Single-residue changes in a nanobody against a GNAT family N-acetyltransferase

Target, a GNAT family N-acetyltransferase from Planctomycetota: MASVKIDIVGMDELDLIVNLYGQIFQPPQDHAYFRRRLEAHRVSLMMVAELERRPVGFLVGYELRYTTYYAWLIGVLPDARRMGVASQLLEAQEAWCRENDYEMVRFECYNHHRPVLHVALSHGFSIVGIRYDSRTLGNLVIFEKQLREDTA

Starting nanobody (VHH): QVQLQESGGGLVQAGGSLRLSCAASGSISSDDVMGWYRQAPGKEREFVATINWEGNTNYADSVKGRFTISRDNAKNTVYLQMNSLKPEDTAVYYCAVIDLSPDFSPIPSYYWGQGTQVTVSS

In the starting model, the nanobody's CDR3 lay against the target strands carrying W72 to V76 and F107 to Y110. It also reached the target's loop residues F25, Q26, H112 and H113 and its helical residues V116 and V119. CDR2 met the target segment from S134 to L137, while CDR1 touched target H112 and T136. Residues are numbered sequentially along each chain, not by an antibody scheme.

All structures and binding changes described here were predicted computationally, and none was observed in an experiment. Each variant was made from and compared with the template, meaning the best design up to that point.

(1) S109F replaced a CDR3 serine that rested against target Q26 and hydrogen-bonded to its backbone. The variant ranked far worse than the template. It could not be placed reliably on the target, so its contacts were unknown. Phenylalanine has no hydrogen-bonding group on its side chain, and its ring was probably too bulky to sit so close to the target loop.

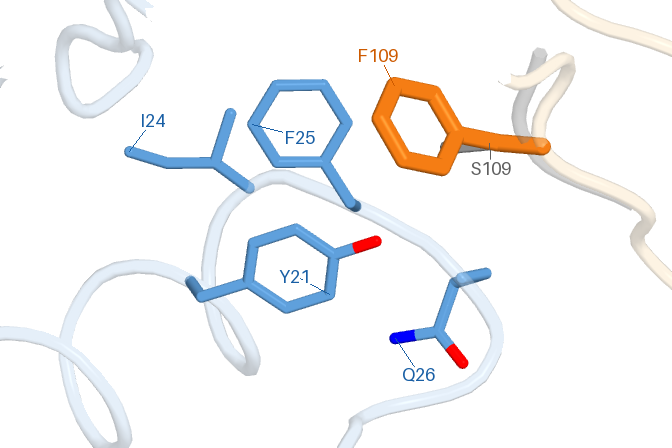
S109F laid onto the template's pose near target I24, F25 and Q26, with the old side chain gray, the new one orange and target residues blue. Throughout, dashed lines are the polar contacts of just the one model drawn; some don't hold up in repeat predictions, and the text doesn't count them.

(2) F104Y added a hydroxyl to a CDR3 ring that sat among target I74, F107, V116 and V119, at a position whose backbone hydrogen-bonded to that of I74. The change was predicted to diminish binding, and no dependable model of the complex emerged. The surrounding side chains were nonpolar, which suggested that the hydroxyl lacked either room or a partner to compensate for its burial.

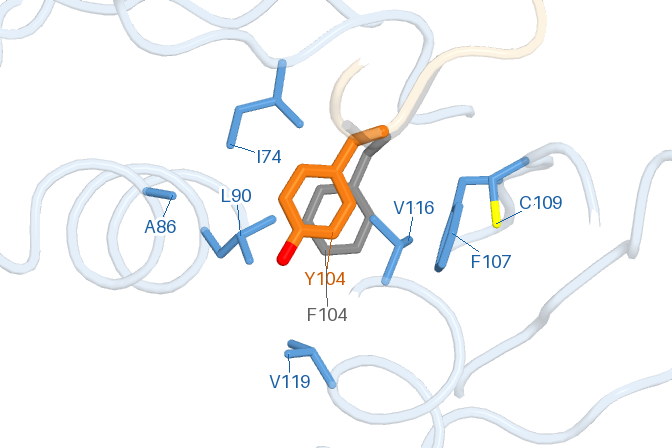
F104Y with target I74, L90, F107, V116 and V119.

(3) L100M altered a CDR3 leucine in contact with target Y110, H112 and T136. This variant scored far below the template, and its position on the target was uncertain. Methionine is also hydrophobic but is unbranched and more flexible, so the fit may have depended on leucine's particular shape.

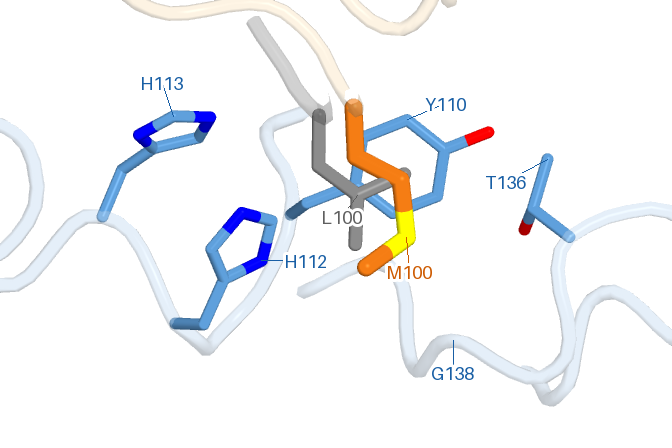
L100M with target Y110, H112 and T136.

(4) P106K exchanged the CDR3 proline lying against target W72 and E108 for lysine. The result was inferior by the score. Although lysine could in principle pair with E108, no trustworthy arrangement was found to support this. The proline may have served both to hold the loop's shape and to offer a compact nonpolar surface to the tryptophan.

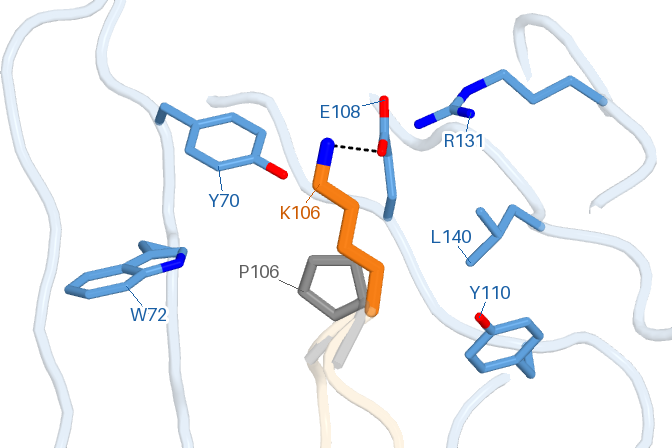
P106K with target Y70, W72, E108 and Y110.

(5) L100P put proline in place of the leucine that touched target Y110, H112 and T136. It ranked far worse, and the model did not settle on a binding mode. Proline has a shorter reach and restricts the backbone. Taken with L100M, this suggested that nonpolar character was not enough without leucine's length and branching.

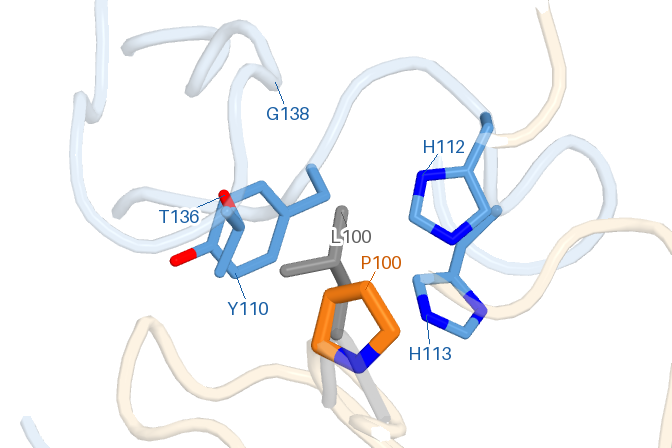
L100P with target Y110, H112 and T136.

(6) N58Y changed a CDR2 asparagine that hydrogen-bonded to the backbone of target S134. The variant scored above the template. The tyrosine gave up that bond and instead lay against target S134 and R135. A broad ring probably covered this stretch better than a small amide could. N58Y was carried forward in the new template.

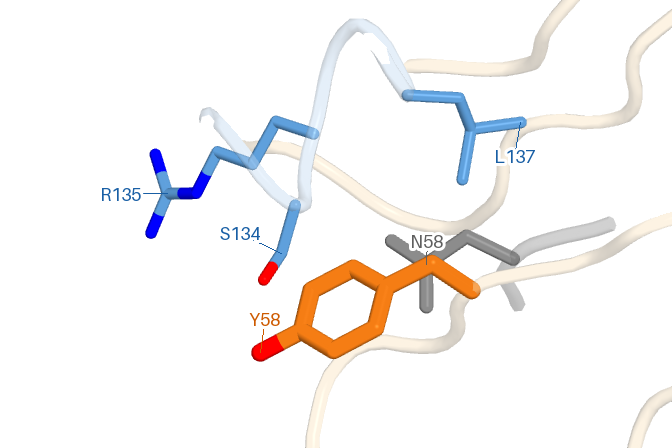
N58Y with target S134, R135 and L137.

(7) S109R introduced arginine at the CDR3 serine that contacted target Q26 and bonded to its backbone. It was predicted to diminish binding sharply. The complex was too uncertain for new contacts to be assigned. Arginine can donate hydrogen bonds, yet it fared as poorly as phenylalanine, which pointed to size as a shared problem. The positive charge of nearby target R81 may have added to the cost.

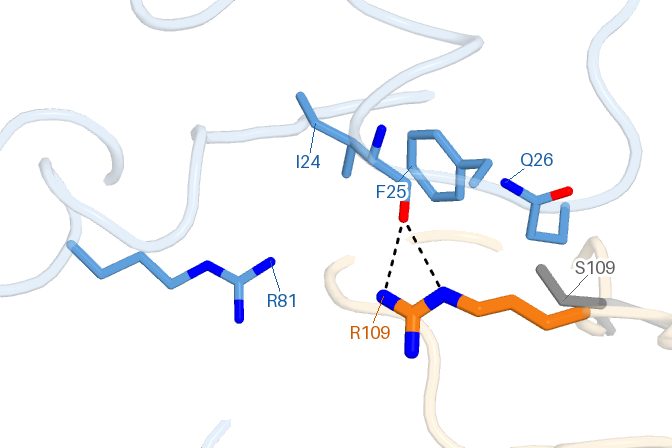
S109R with target F25, Q26 and R81.

(8) S101Y replaced a CDR3 serine that touched target H113 and hydrogen-bonded to it through the binder's backbone. The variant ranked worse than the template. The tyrosine contacted both target H112 and H113 and bonded to the backbone of H112, but the bond to H113 was gone. Fitting the ring may have displaced the loop, although the contacts alone did not clearly explain the decline.

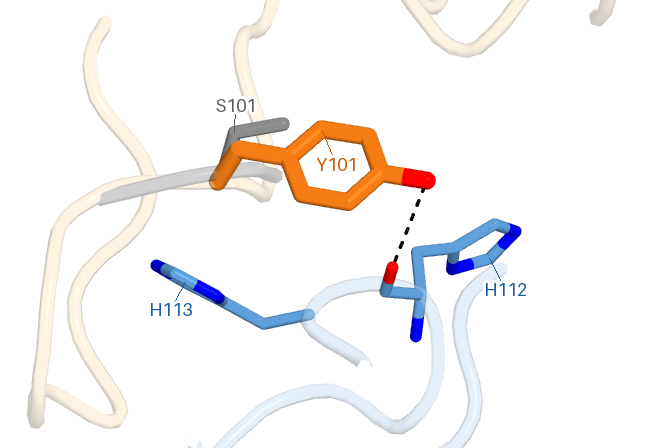
S101Y with target H112 and H113.

(9) S109N substituted asparagine for the serine that lay against target Q26 and bonded to its backbone. By the score, this variant was far superior. The asparagine kept both interactions with Q26 and also reached target F25, and binder D103 gained a contact with F25 as well. A short, neutral amide apparently filled the available space while preserving the hydrogen bond, where phenylalanine and arginine had probably been too large. The template now carried N58Y+S109N.

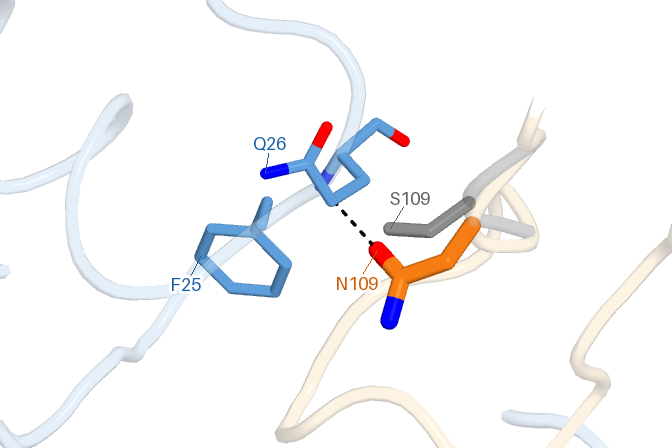
S109N with target F25 and Q26.

(10) Y58D placed aspartate where the CDR2 tyrosine rested on target S134 and R135. It scored far below the template. The aspartate touched S134 and hydrogen-bonded to it, but lost contact with R135 and formed no salt bridge despite their opposite charges. As with the original asparagine, a hydrogen bond here seemed to be worth less than a ring against the arginine.

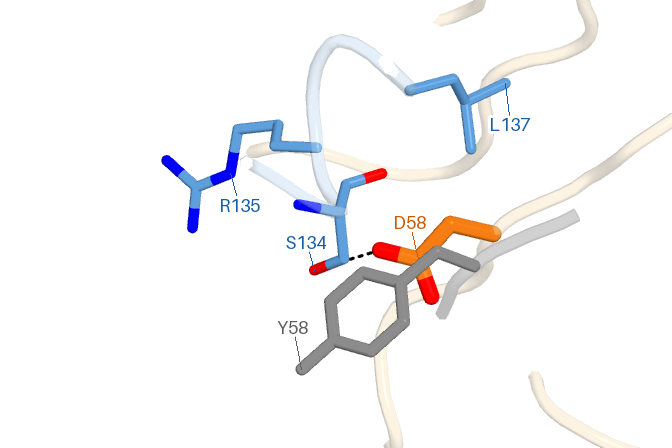
Y58D with target S134, R135 and L137.

(11) F104V shortened the CDR3 residue that, in this template, was surrounded by target I74, L90, F107, V116 and V119 and paired with the backbone of I74. The variant was far inferior by the score and had no reliable placement. Valine probably left much of the hydrophobic pocket empty. Together with F104Y, the result implied a need for a side chain both large and wholly nonpolar.

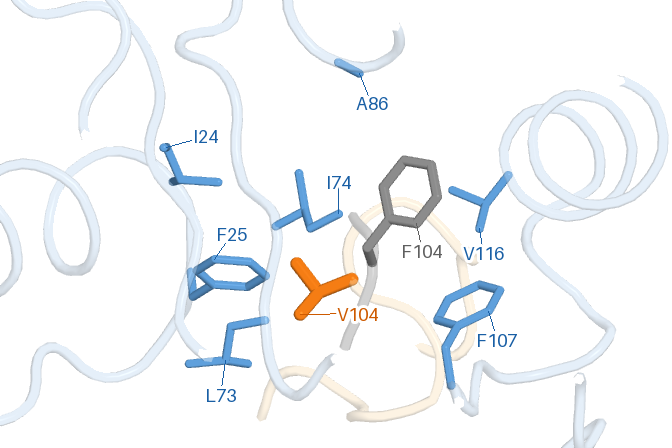
F104V laid onto the template's pose, with target I74, F107 and V116.

(12) I107K changed a CDR3 isoleucine that leaned on target W72. The change was predicted to diminish binding. The lysine formed a hydrogen bond to target Y33 but left W72, and binder D103 lost its contact with target F25. The new polar bond presumably did not make up for the lost packing on these aromatic residues.

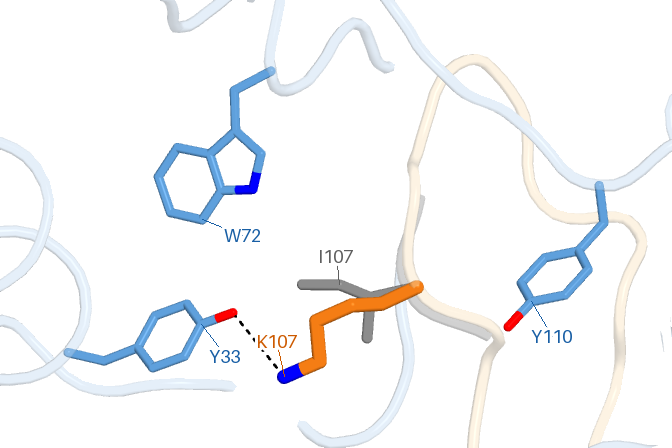
I107K with target Y33, W72 and Y110.

(13) I107M replaced the same isoleucine, next to target W72, with methionine. The variant ranked about level with the template, which was retained. Methionine preserved the W72 contact, although binder P106 no longer touched target E108. Unlike position 100, this position appeared to tolerate a different shape, provided a nonpolar side chain still met the tryptophan.

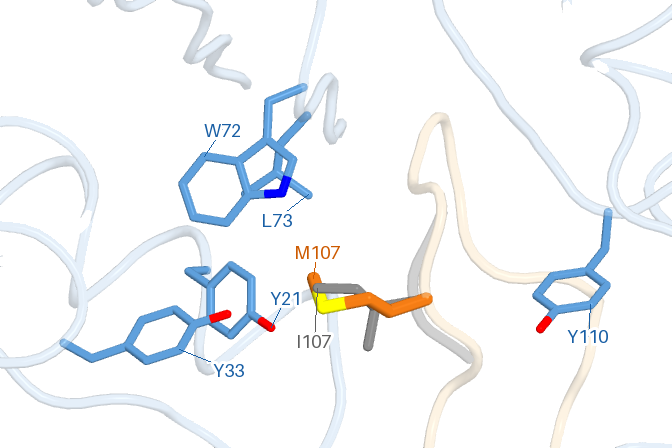
I107M with target Y33, W72 and L73.

(14) Y58F removed the hydroxyl from the CDR2 tyrosine lying on target S134 and R135. It scored about the same as the template, and tyrosine was kept. Phenylalanine contacted the same residues, which suggested that the benefit at position 58 came from the aromatic ring and owed little to the hydroxyl.

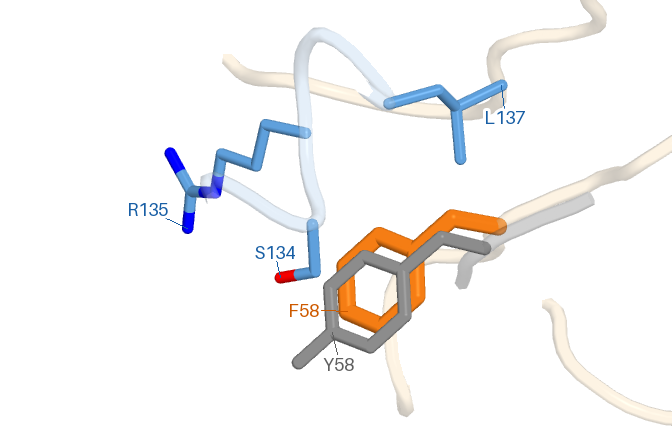
Y58F with target S134, R135 and L137.

(15) S105W put tryptophan at a CDR3 serine in contact with target F25. The variant ranked far worse, and its bound geometry could not be established. Position 105 lay between binder F104 and P106, both in contact with the target, so an indole ring probably could not fit without dislodging them.

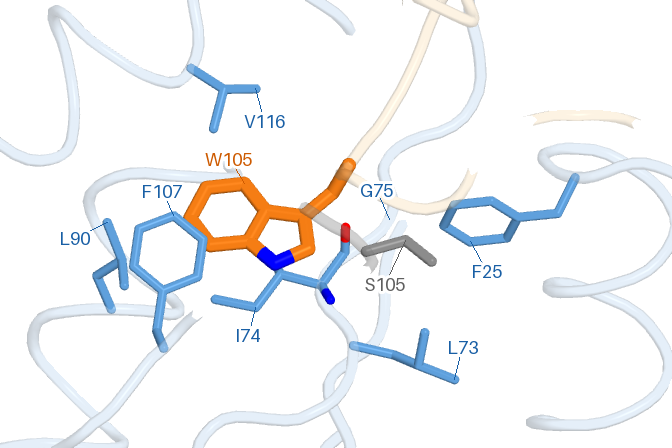
S105W laid onto the template's pose, with target F25, L73, I74 and G75.

The best design carried N58Y+S109N. It ranked far better than the starting nanobody, and its interface was predicted with confidence.

Final sequence: QVQLQESGGGLVQAGGSLRLSCAASGSISSDDVMGWYRQAPGKEREFVATINWEGNTYYADSVKGRFTISRDNAKNTVYLQMNSLKPEDTAVYYCAVIDLSPDFSPIPNYYWGQGTQVTVSS

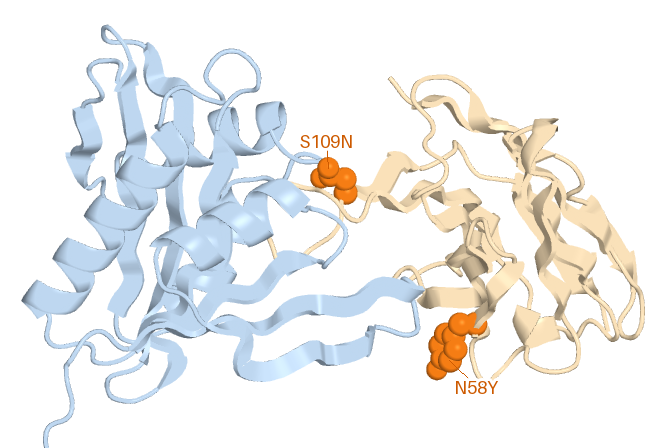
The final complex, with the target pale blue, the binder pale orange and the side chains changed by N58Y+S109N shown as orange spheres.

Overall, the predictions favored a binder whose CDR3 fitted the target closely and carried most of the interface. They preferred phenylalanine at binder position 104, in the pocket formed by target I74, L90, F107, V116 and V119, and leucine at 100, against target Y110, H112 and T136. Beside target W72 they favored proline at 106 and a nonpolar side chain, isoleucine or methionine, at 107. Serine was preferred to the large aromatic residues tried at 101 and 105. Binder D103, which formed a salt bridge with target R81 in the final model, was never varied.

The predicted gains came from a short amide at binder position 109, which bonded to the backbone of target Q26 while touching F25, and from an aromatic ring at 58, against target S134 and R135. The predictions disfavored bulky residues at 109, a hydroxylated ring or a smaller side chain at 104, and methionine or proline at 100. They also disfavored replacing packing residues with aspartate at 58 or lysine at 106 or 107, even where the charged residue gained a hydrogen bond.